User: What surface does this antibody Fv cover on its target, the DUF5615 domain-containing protein from Candidatus Roizmanbacteria?

Target sequence: MKFLVDENIPHSLIAFFIEKNYEILDVKNSKYHQANDEELSDLSVKENYIIITFDKDFLGIKKKQKQLRCIILNLSTLDVDYLKSYLEILFKKHKNILEKNNFLIFCKRDELVVF

Starting Fv sequences: VH: EVQLVQSGAEVKKPGASVKVSCKASGYTFLRSELYWVRQAPGQGLEWIGEIIVNSGRTNFNEKFKSRATLTVDTSTSTAYLELSSLRSEDTAVYYCARYGPDNYWGQGTLVTVSS VL: DIQMTQSPSSLSASVGDRVTITCKASQNIRDRLAWFQQKPGKAPKGLIRSADSLQSGVPSRFSGSGSGTDFTLTISSLQPEDFATYYCQQYYGAYVTFGQGTKVEIK

The predicted pose of the binder on its target:
Amino acid sequence: MKFLVDENIPHSLIAFFIEKNYEILDVKNSKYHQANDEELSDLSVKENYIIITFDKDFLGIKKKQKQLRCIILNLSTLDVDYLKSYLEILFKKHKNILEKNNFLIFCKRDELVVF
Amino acid sequence: EVQLVQSGAEVKKPGASVKVSCKASGYTFLRSELYWVRQAPGQGLEWIGEIIVNSGRTNFNEKFKSRATLTVDTSTSTAYLELSSLRSEDTAVYYCARYGPDNYWGQGTLVTVSS
Amino acid sequence: DIQMTQSPSSLSASVGDRVTITCKASQNIRDRLAWFQQKPGKAPKGLIRSADSLQSGVPSRFSGSGSGTDFTLTISSLQPEDFATYYCQQYYGAYVTFGQGTKVEIK
Repeated sequence: MKFLVDENIPHSLIAFFIEKNYEILDVKNSKYHQANDEELSDLSVKENYIIITFDKDFLGIKKKQKQLRCIILNLSTLDVDYLKSYLEILFKKHKNILEKNNFLIFCKRDELVVF
Repeated sequence: EVQLVQSGAEVKKPGASVKVSCKASGYTFLRSELYWVRQAPGQGLEWIGEIIVNSGRTNFNEKFKSRATLTVDTSTSTAYLELSSLRSEDTAVYYCARYGPDNYWGQGTLVTVSS
Repeated sequence: DIQMTQSPSSLSASVGDRVTITCKASQNIRDRLAWFQQKPGKAPKGLIRSADSLQSGVPSRFSGSGSGTDFTLTISSLQPEDFATYYCQQYYGAYVTFGQGTKVEIK
């Protein structure tokens, strides 16, 4: 799986992706730094990235770009250990969704919603 | 702080290959995207291509695509440009550089191609 | 390919002058433009990214403006160390291109 990591994702959470040997594009440290959500969504579709973000505006982008693959972290905490645990469970239990050609996963504290 | 330190000057004959190194320090190499630029004597800057360090993914100026190879060695935090089938027109200073919030450049490597 | 055209190709100025360099893109590149300074025999040095964002350690007399196709680098009060060649760079989309450069010379 390849991930496009939004600029506001904490450094220690990016380390989780690296330690697990996931391929990442770290938006902040690429030529796409400060790119808007539309540019990131276009890149994601073109290059088969899954977007990881805190930005709920991707819900609206998904309506326009049906091929989008995105995980929105809408959790009440920025506790990195909690976020890591959440993602580990997500990647293990919902692998079949992550393998699809398009999806949006909206992560909440005790559940998730798939679009 | 952030540094990109390149290998020394090279003298090559037409038809040979050259491999220029770029050692990075002062930041997380695996999170970065690097690009390569050359400058012929008395001329402007010419972009050669780019590499995402984590994935090894590359993109090239069409002019160089058939002759240029970009690689990384994550164990030594070093990026490489290899240019094959050298011609006298390839005589230039070759630079590595980093994308991101601050642009950093290596000191340059003079490659001279003469018979 | 997106072509970048700088103006002027060269200029002569005195210490203390306000200097303006322009860069025009052949198509809309939003704010995906950087400015670099290069002195003879040295690597380019980043000045500005995202059209108007000053790089760390760059003096505040440098500023950038513009979006879309028309961009400007301004040096508000030219200093002796500012005599150099200046390049714009677009990084919109798959390919990167540079302007041809603007040489700023002492009068």

Expert: It covers the target's loop from K28 to N36, the strand from E23 to D26, a helical patch around H11, I14 and I18, and the acidic E39 and E47. Numbering runs sequentially along each chain, without an antibody scheme. All structures and binding effects here are computed predictions, not laboratory measurements.

User: What does heavy-chain Y to V at position 99 do?

Expert: This CDR-H3 tyrosine rests against target S30 and K31. With valine, predicted affinity falls sharply. Both contacts remain and hydrogen bonds appear elsewhere, but heavy-chain E33 loses its backbone bond to target N29. The larger ring may help seat the target loop.

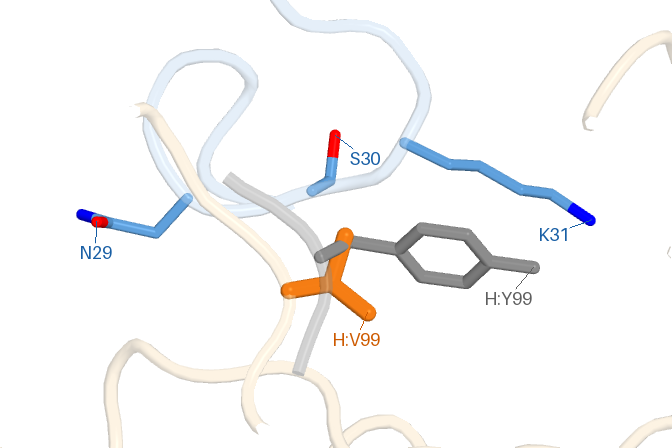
Heavy-chain Y to V at position 99 beside target N29, S30 and K31, with the old side chain gray, the new one orange and target residues blue. Here and below, any dashes link polar atoms that lie close in one sampled model; a bond that most other predictions lack is treated as absent in the text.

User: What about heavy-chain R to L at position 57 with light-chain S to V at position 50?

Expert: The CDR-H2 arginine forms a salt bridge with target E47, and the CDR-L2 serine hydrogen-bonds to target Q34. This variant ranks worse. Leucine only grazes target K2 and Y49, while valine touches Q34 without bonding. Either lost polar interaction could be responsible.

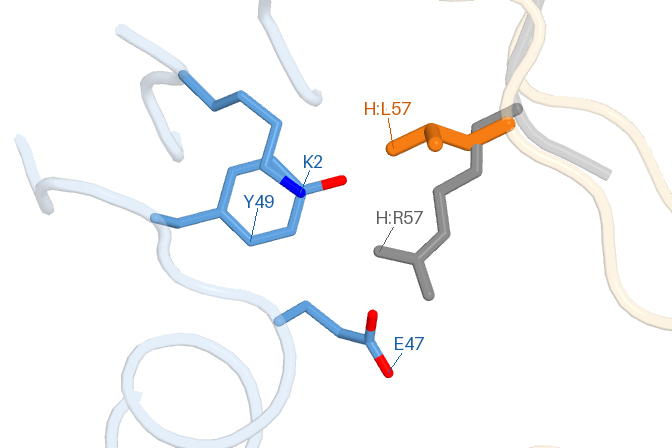
Heavy-chain R to L at position 57, with target K2, E47 and Y49.

User: And heavy-chain E to Y at position 33 with G to S at position 100?

Expert: The CDR-H1 glutamate hydrogen-bonds to the backbone of target N29 and K31, and the CDR-H3 glycine lightly brushes the same loop. Predicted affinity falls. Tyrosine lies against target L25 and S30 through Y32, and serine bonds to target K28 and H33. These gains apparently cannot offset losing both original bonds at position 33.

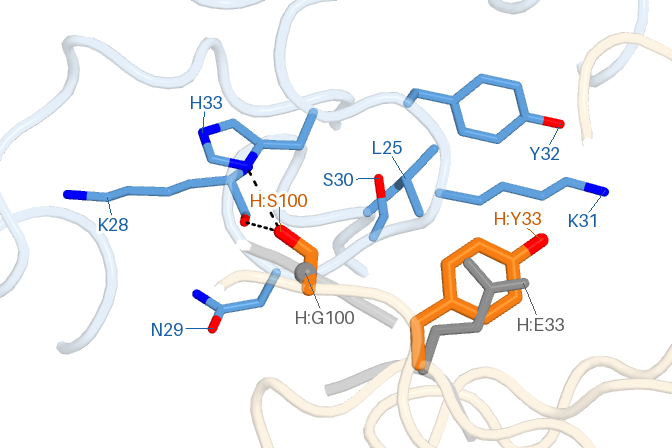
Heavy-chain E to Y at position 33 and G to S at position 100, with target L25 and K28 through H33.

User: How about heavy-chain R to Y at position 31 with R to K at position 57?

Expert: The first arginine touches target I14, hydrogen-bonds to H11 and pairs with D26. The second pairs with target E47 but sits near positively charged K2. The variant ranks better and becomes the current lead. Tyrosine contacts target H11, I14, I18 and D26, while lysine keeps the E47 bridge without the close approach to K2. Better hydrophobic coverage, less repulsion or both may help.

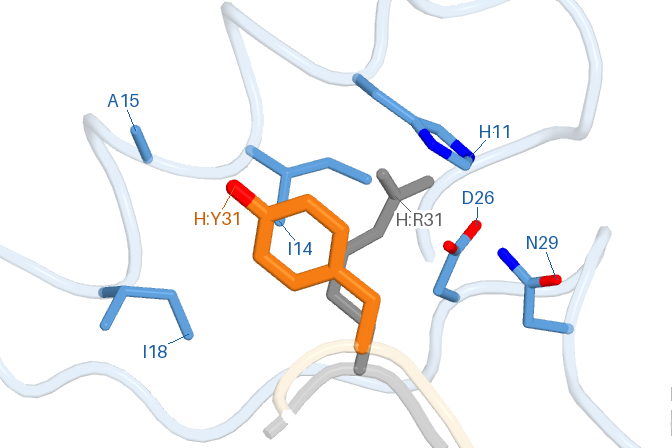
Heavy-chain R to Y at position 31, with target H11, I14, I18 and D26.

User: What follows from heavy-chain N to H at position 54 with P to A at position 101?

Expert: The CDR-H2 asparagine hydrogen-bonds to the backbone of target I24, and the CDR-H3 proline sits against target K28 and H33. Against the current lead, predicted affinity falls steeply. Histidine touches target I18 but loses the bond, and alanine hardly reaches either partner. Both losses plausibly matter.

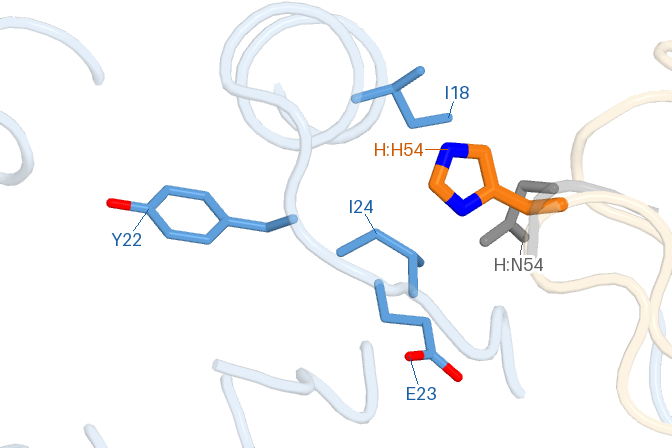
Heavy-chain N to H at position 54, with target I18, Y22, E23 and I24.

User: What about heavy-chain G to D at position 100 alone?

Expert: Glycine makes only glancing contact with target K28, N29, S30 and H33. Aspartate ranks far worse. No reliable binding arrangement emerges, so crowding or an unfavorably buried charge is only a guess.

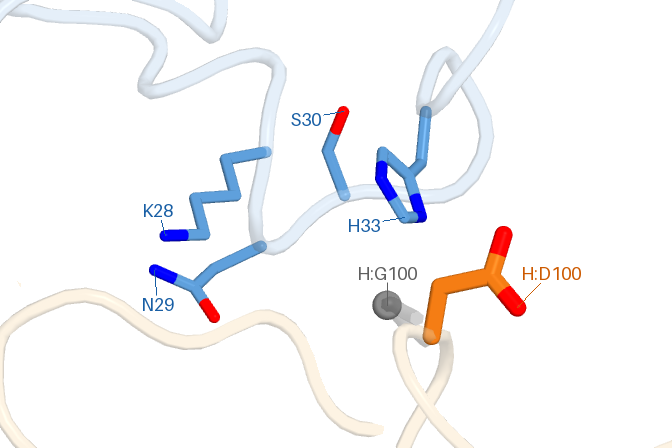
Heavy-chain G to D at position 100, with target K28, N29, S30 and H33.

User: And heavy-chain S to T at position 55 with R to W at position 98?

Expert: The CDR-H2 serine touches target E23, and the CDR-H3 arginine skims target N29. Together the substitutions rank much worse. Threonine still meets E23 and tryptophan settles against N29, so the contacts do not explain the result.

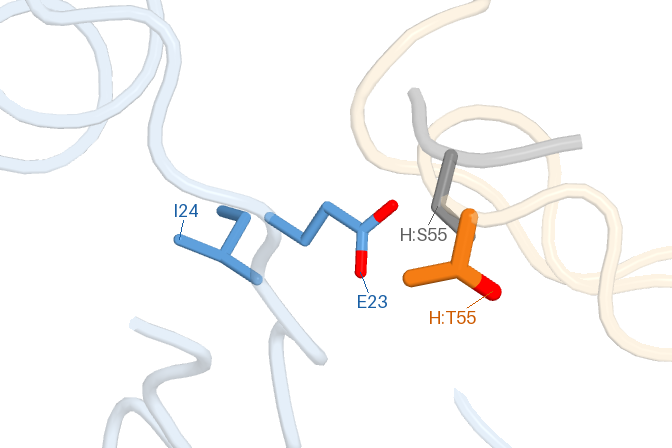
Heavy-chain S to T at position 55, with target E23 and I24.

User: How does heavy-chain S to R at position 32 fare with light-chain Y to N at position 91?

Expert: The CDR-H1 serine grazes target N29, while the CDR-L3 tyrosine leans on target K31. Predicted affinity falls a long way. Arginine reaches N29, but asparagine nearly loses K31, and heavy-chain E33 loses both bonds to the loop backbone. Either substitution might unseat the loop.

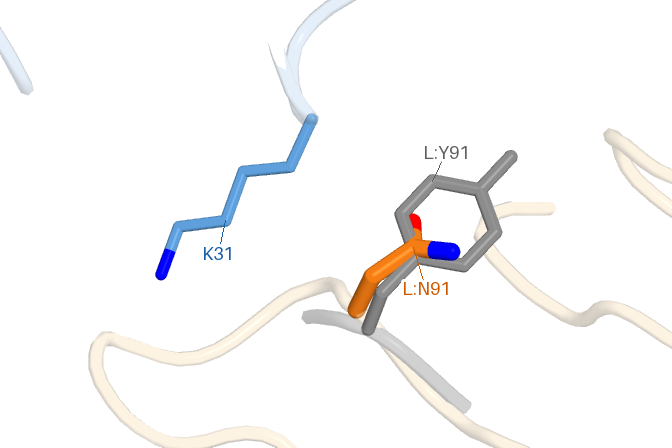
Light-chain Y to N at position 91, with target K31.

User: What about light-chain R to K at position 49?

Expert: This framework arginine has only marginal contact with target H33 and Q34. Predicted affinity rises, making this variant the current lead. Lysine hydrogen-bonds to H33, perhaps because its smaller charged tip fits there more easily.

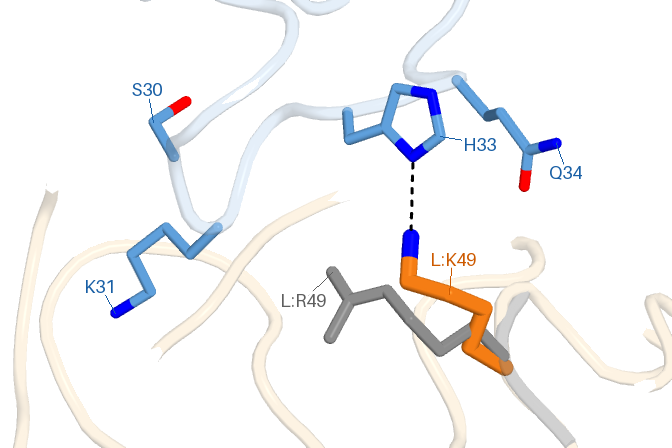
Light-chain R to K at position 49, with target S30, K31, H33 and Q34.

User: And light-chain S to D at position 50 with G to V at position 93?

Expert: The serine touches and hydrogen-bonds to target Q34, and the CDR-L3 glycine bonds through its backbone to target K31. The variant ranks far worse. Its modelled placement is too uncertain to reveal contacts or implicate either substitution.

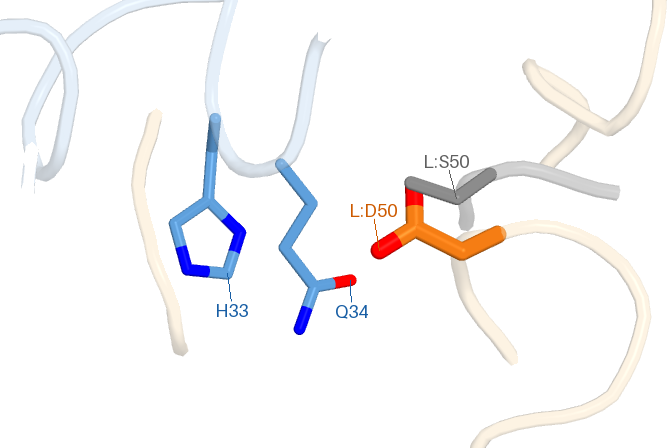
Light-chain S to D at position 50, with target H33 and Q34.

User: What does heavy-chain N to K at position 54 do?

Expert: Asparagine touches target I18 and I24 and bonds to the I24 backbone. There is a large fall in predicted affinity. Lysine keeps I18 and bonds to target N21, but abandons I24, as histidine does. The short amide seems better suited to this strand.

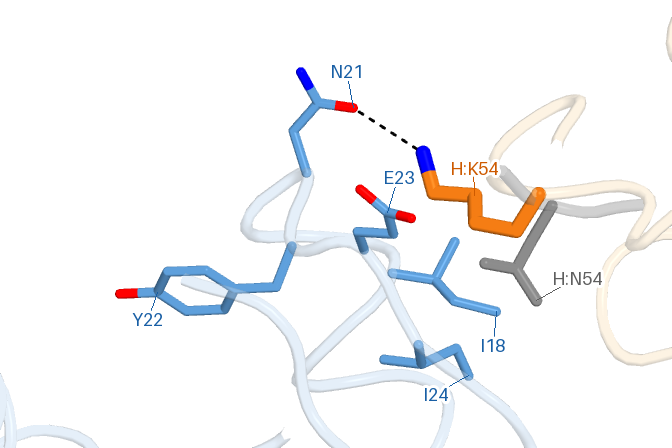
Heavy-chain N to K at position 54, with target I18 and N21 through I24.

User: How about heavy-chain E to Q at position 33 with light-chain R to S at position 30?

Expert: The glutamate touches target S30 and bonds to the N29 and K31 backbone. In the current lead, the CDR-L1 arginine pairs with target D42. This variant ranks better and takes over as the current lead. Glutamine keeps both bonds and adds packing against K31. Serine gives up the salt bridge and only brushes target N36, while light-chain D31 no longer sits close to like-charged target E39. The snugger fit or reduced repulsion may explain the gain.

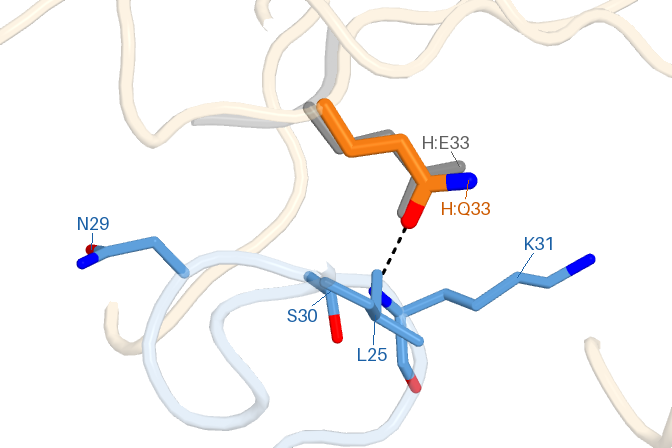
Heavy-chain E to Q at position 33, with target L25, N29, S30 and K31.

User: And heavy-chain K to N at position 57 with Y to D at position 99?

Expert: The lysine pairs with target E47, and the tyrosine covers target S30 and K31. Predicted affinity falls markedly. Asparagine loses the bridge, aspartate keeps both contacts, and light-chain K49 loses its bond to target H33. Removing the positive charge or the ring could hurt, consistent with earlier variants.

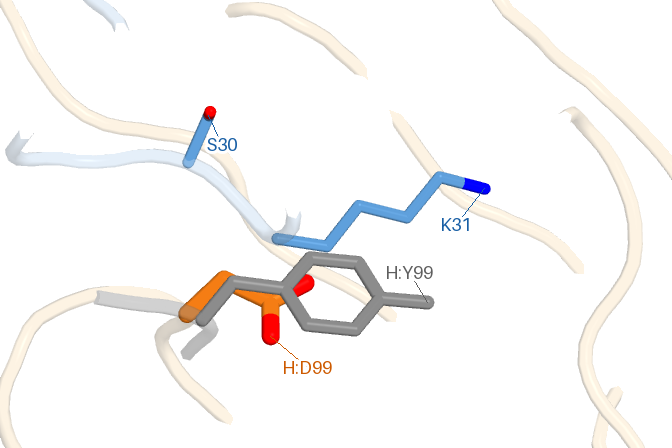
Heavy-chain Y to D at position 99, with target S30 and K31.

User: What about heavy-chain I to L at position 52 with light-chain G to R at position 93?

Expert: The CDR-H2 isoleucine lies against target L25, and the glycine backbone bonds to target K31. The ranking is essentially unchanged, so the current lead stays. Leucine keeps L25, while arginine retains the K31 bond and adds a bond to target E39 and a salt bridge to D42. Water may compete with these additions, or the substitutions may offset each other.

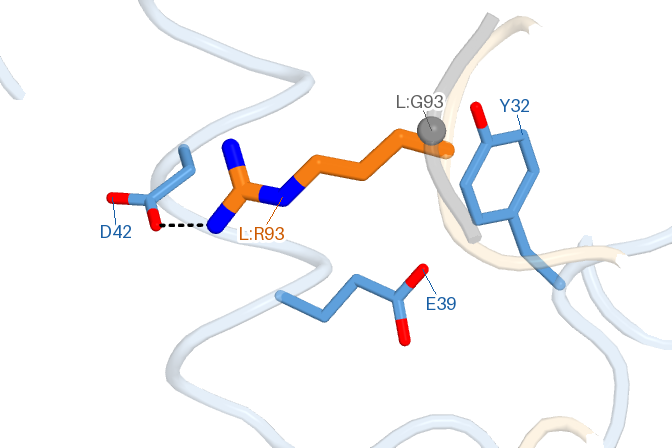
Light-chain G to R at position 93, with target Y32, E39 and D42.

User: How does heavy-chain S to D at position 55 fare with P to S at position 101?

Expert: The original serine meets target E23, and the proline meets target K28 and H33. The pair ranks much worse. Aspartate puts a negative charge beside E23, and the new serine trades proline's packing for a backbone bond to K28. Repulsion and lost packing could both contribute.

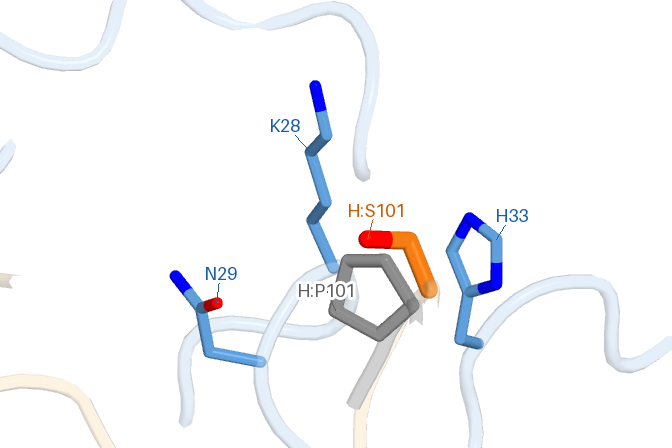
Heavy-chain P to S at position 101, with target K28, N29 and H33.

User: And heavy-chain P to W at position 101?

Expert: Proline nestles against target K28 and H33. With tryptophan, predicted affinity falls. It keeps only H33. All three replacements lose packing against K28, suggesting that proline's compact, rigid ring suits this spot.

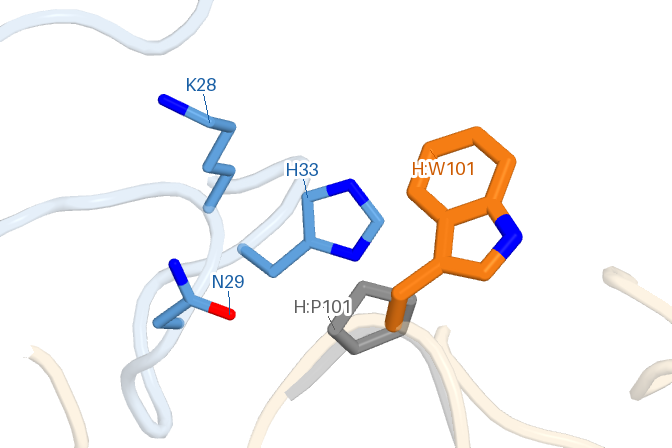
Heavy-chain P to W at position 101, with target K28, N29 and H33.

User: What about heavy-chain S to P at position 55?

Expert: Serine rests against target E23. Proline ranks worse. It still touches E23, but neighboring heavy-chain N54 loses its contact and hydrogen bond with target I24, possibly because proline reshapes CDR-H2.

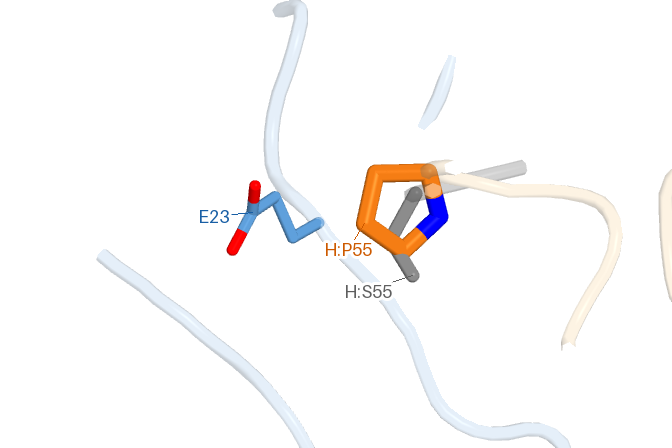
Heavy-chain S to P at position 55, with target E23.

User: Which design comes out best overall?

Expert: The current lead, with heavy-chain Y31, Q33 and K57 and light-chain S30 and K49. It ranks far better than the start, and its interface is predicted with confidence.

Final Fv sequences: VH: EVQLVQSGAEVKKPGASVKVSCKASGYTFLYSQLYWVRQAPGQGLEWIGEIIVNSGKTNFNEKFKSRATLTVDTSTSTAYLELSSLRSEDTAVYYCARYGPDNYWGQGTLVTVSS VL: DIQMTQSPSSLSASVGDRVTITCKASQNISDRLAWFQQKPGKAPKGLIKSADSLQSGVPSRFSGSGSGTDFTLTISSLQPEDFATYYCQQYYGAYVTFGQGTKVEIK

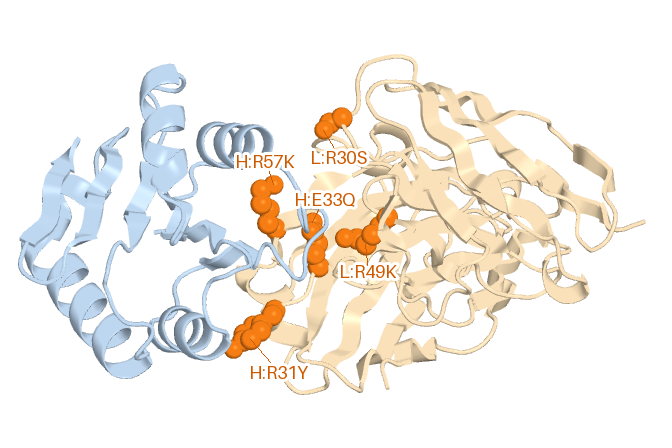
The whole final complex, with the target pale blue, the binder pale orange and side chains that differ from the start as orange spheres.

User: So what does this target want from a binder?

Expert: The predictions favor a close hold on its central loop. Around target K31, that means heavy-chain Q33 bonding to the backbone, heavy-chain E50 supplying a negative charge, and tyrosines at heavy-chain 99 and light-chain 91. Heavy-chain G100 and P101 keep CDR-H3 compact, while light-chain R32, K49 and S50 offer hydrogen bonds around target H33 and Q34.

Beyond the loop, they favor hydrophobic heavy-chain L30 and Y31 over the helical patch, an aliphatic residue at heavy-chain 52 against target L25, the amide of heavy-chain N54 at target I24, a small serine at heavy-chain 55, and lysine at heavy-chain 57 facing target E47. Many of these preferences rest on paired substitutions or starting contacts, and only light-chain K49 shows a gain in isolation.

They disfavor shrinking heavy-chain Y99, placing aspartate at heavy-chain 100, replacing heavy-chain P101, and sacrificing bonds to the target backbone for extra contacts elsewhere.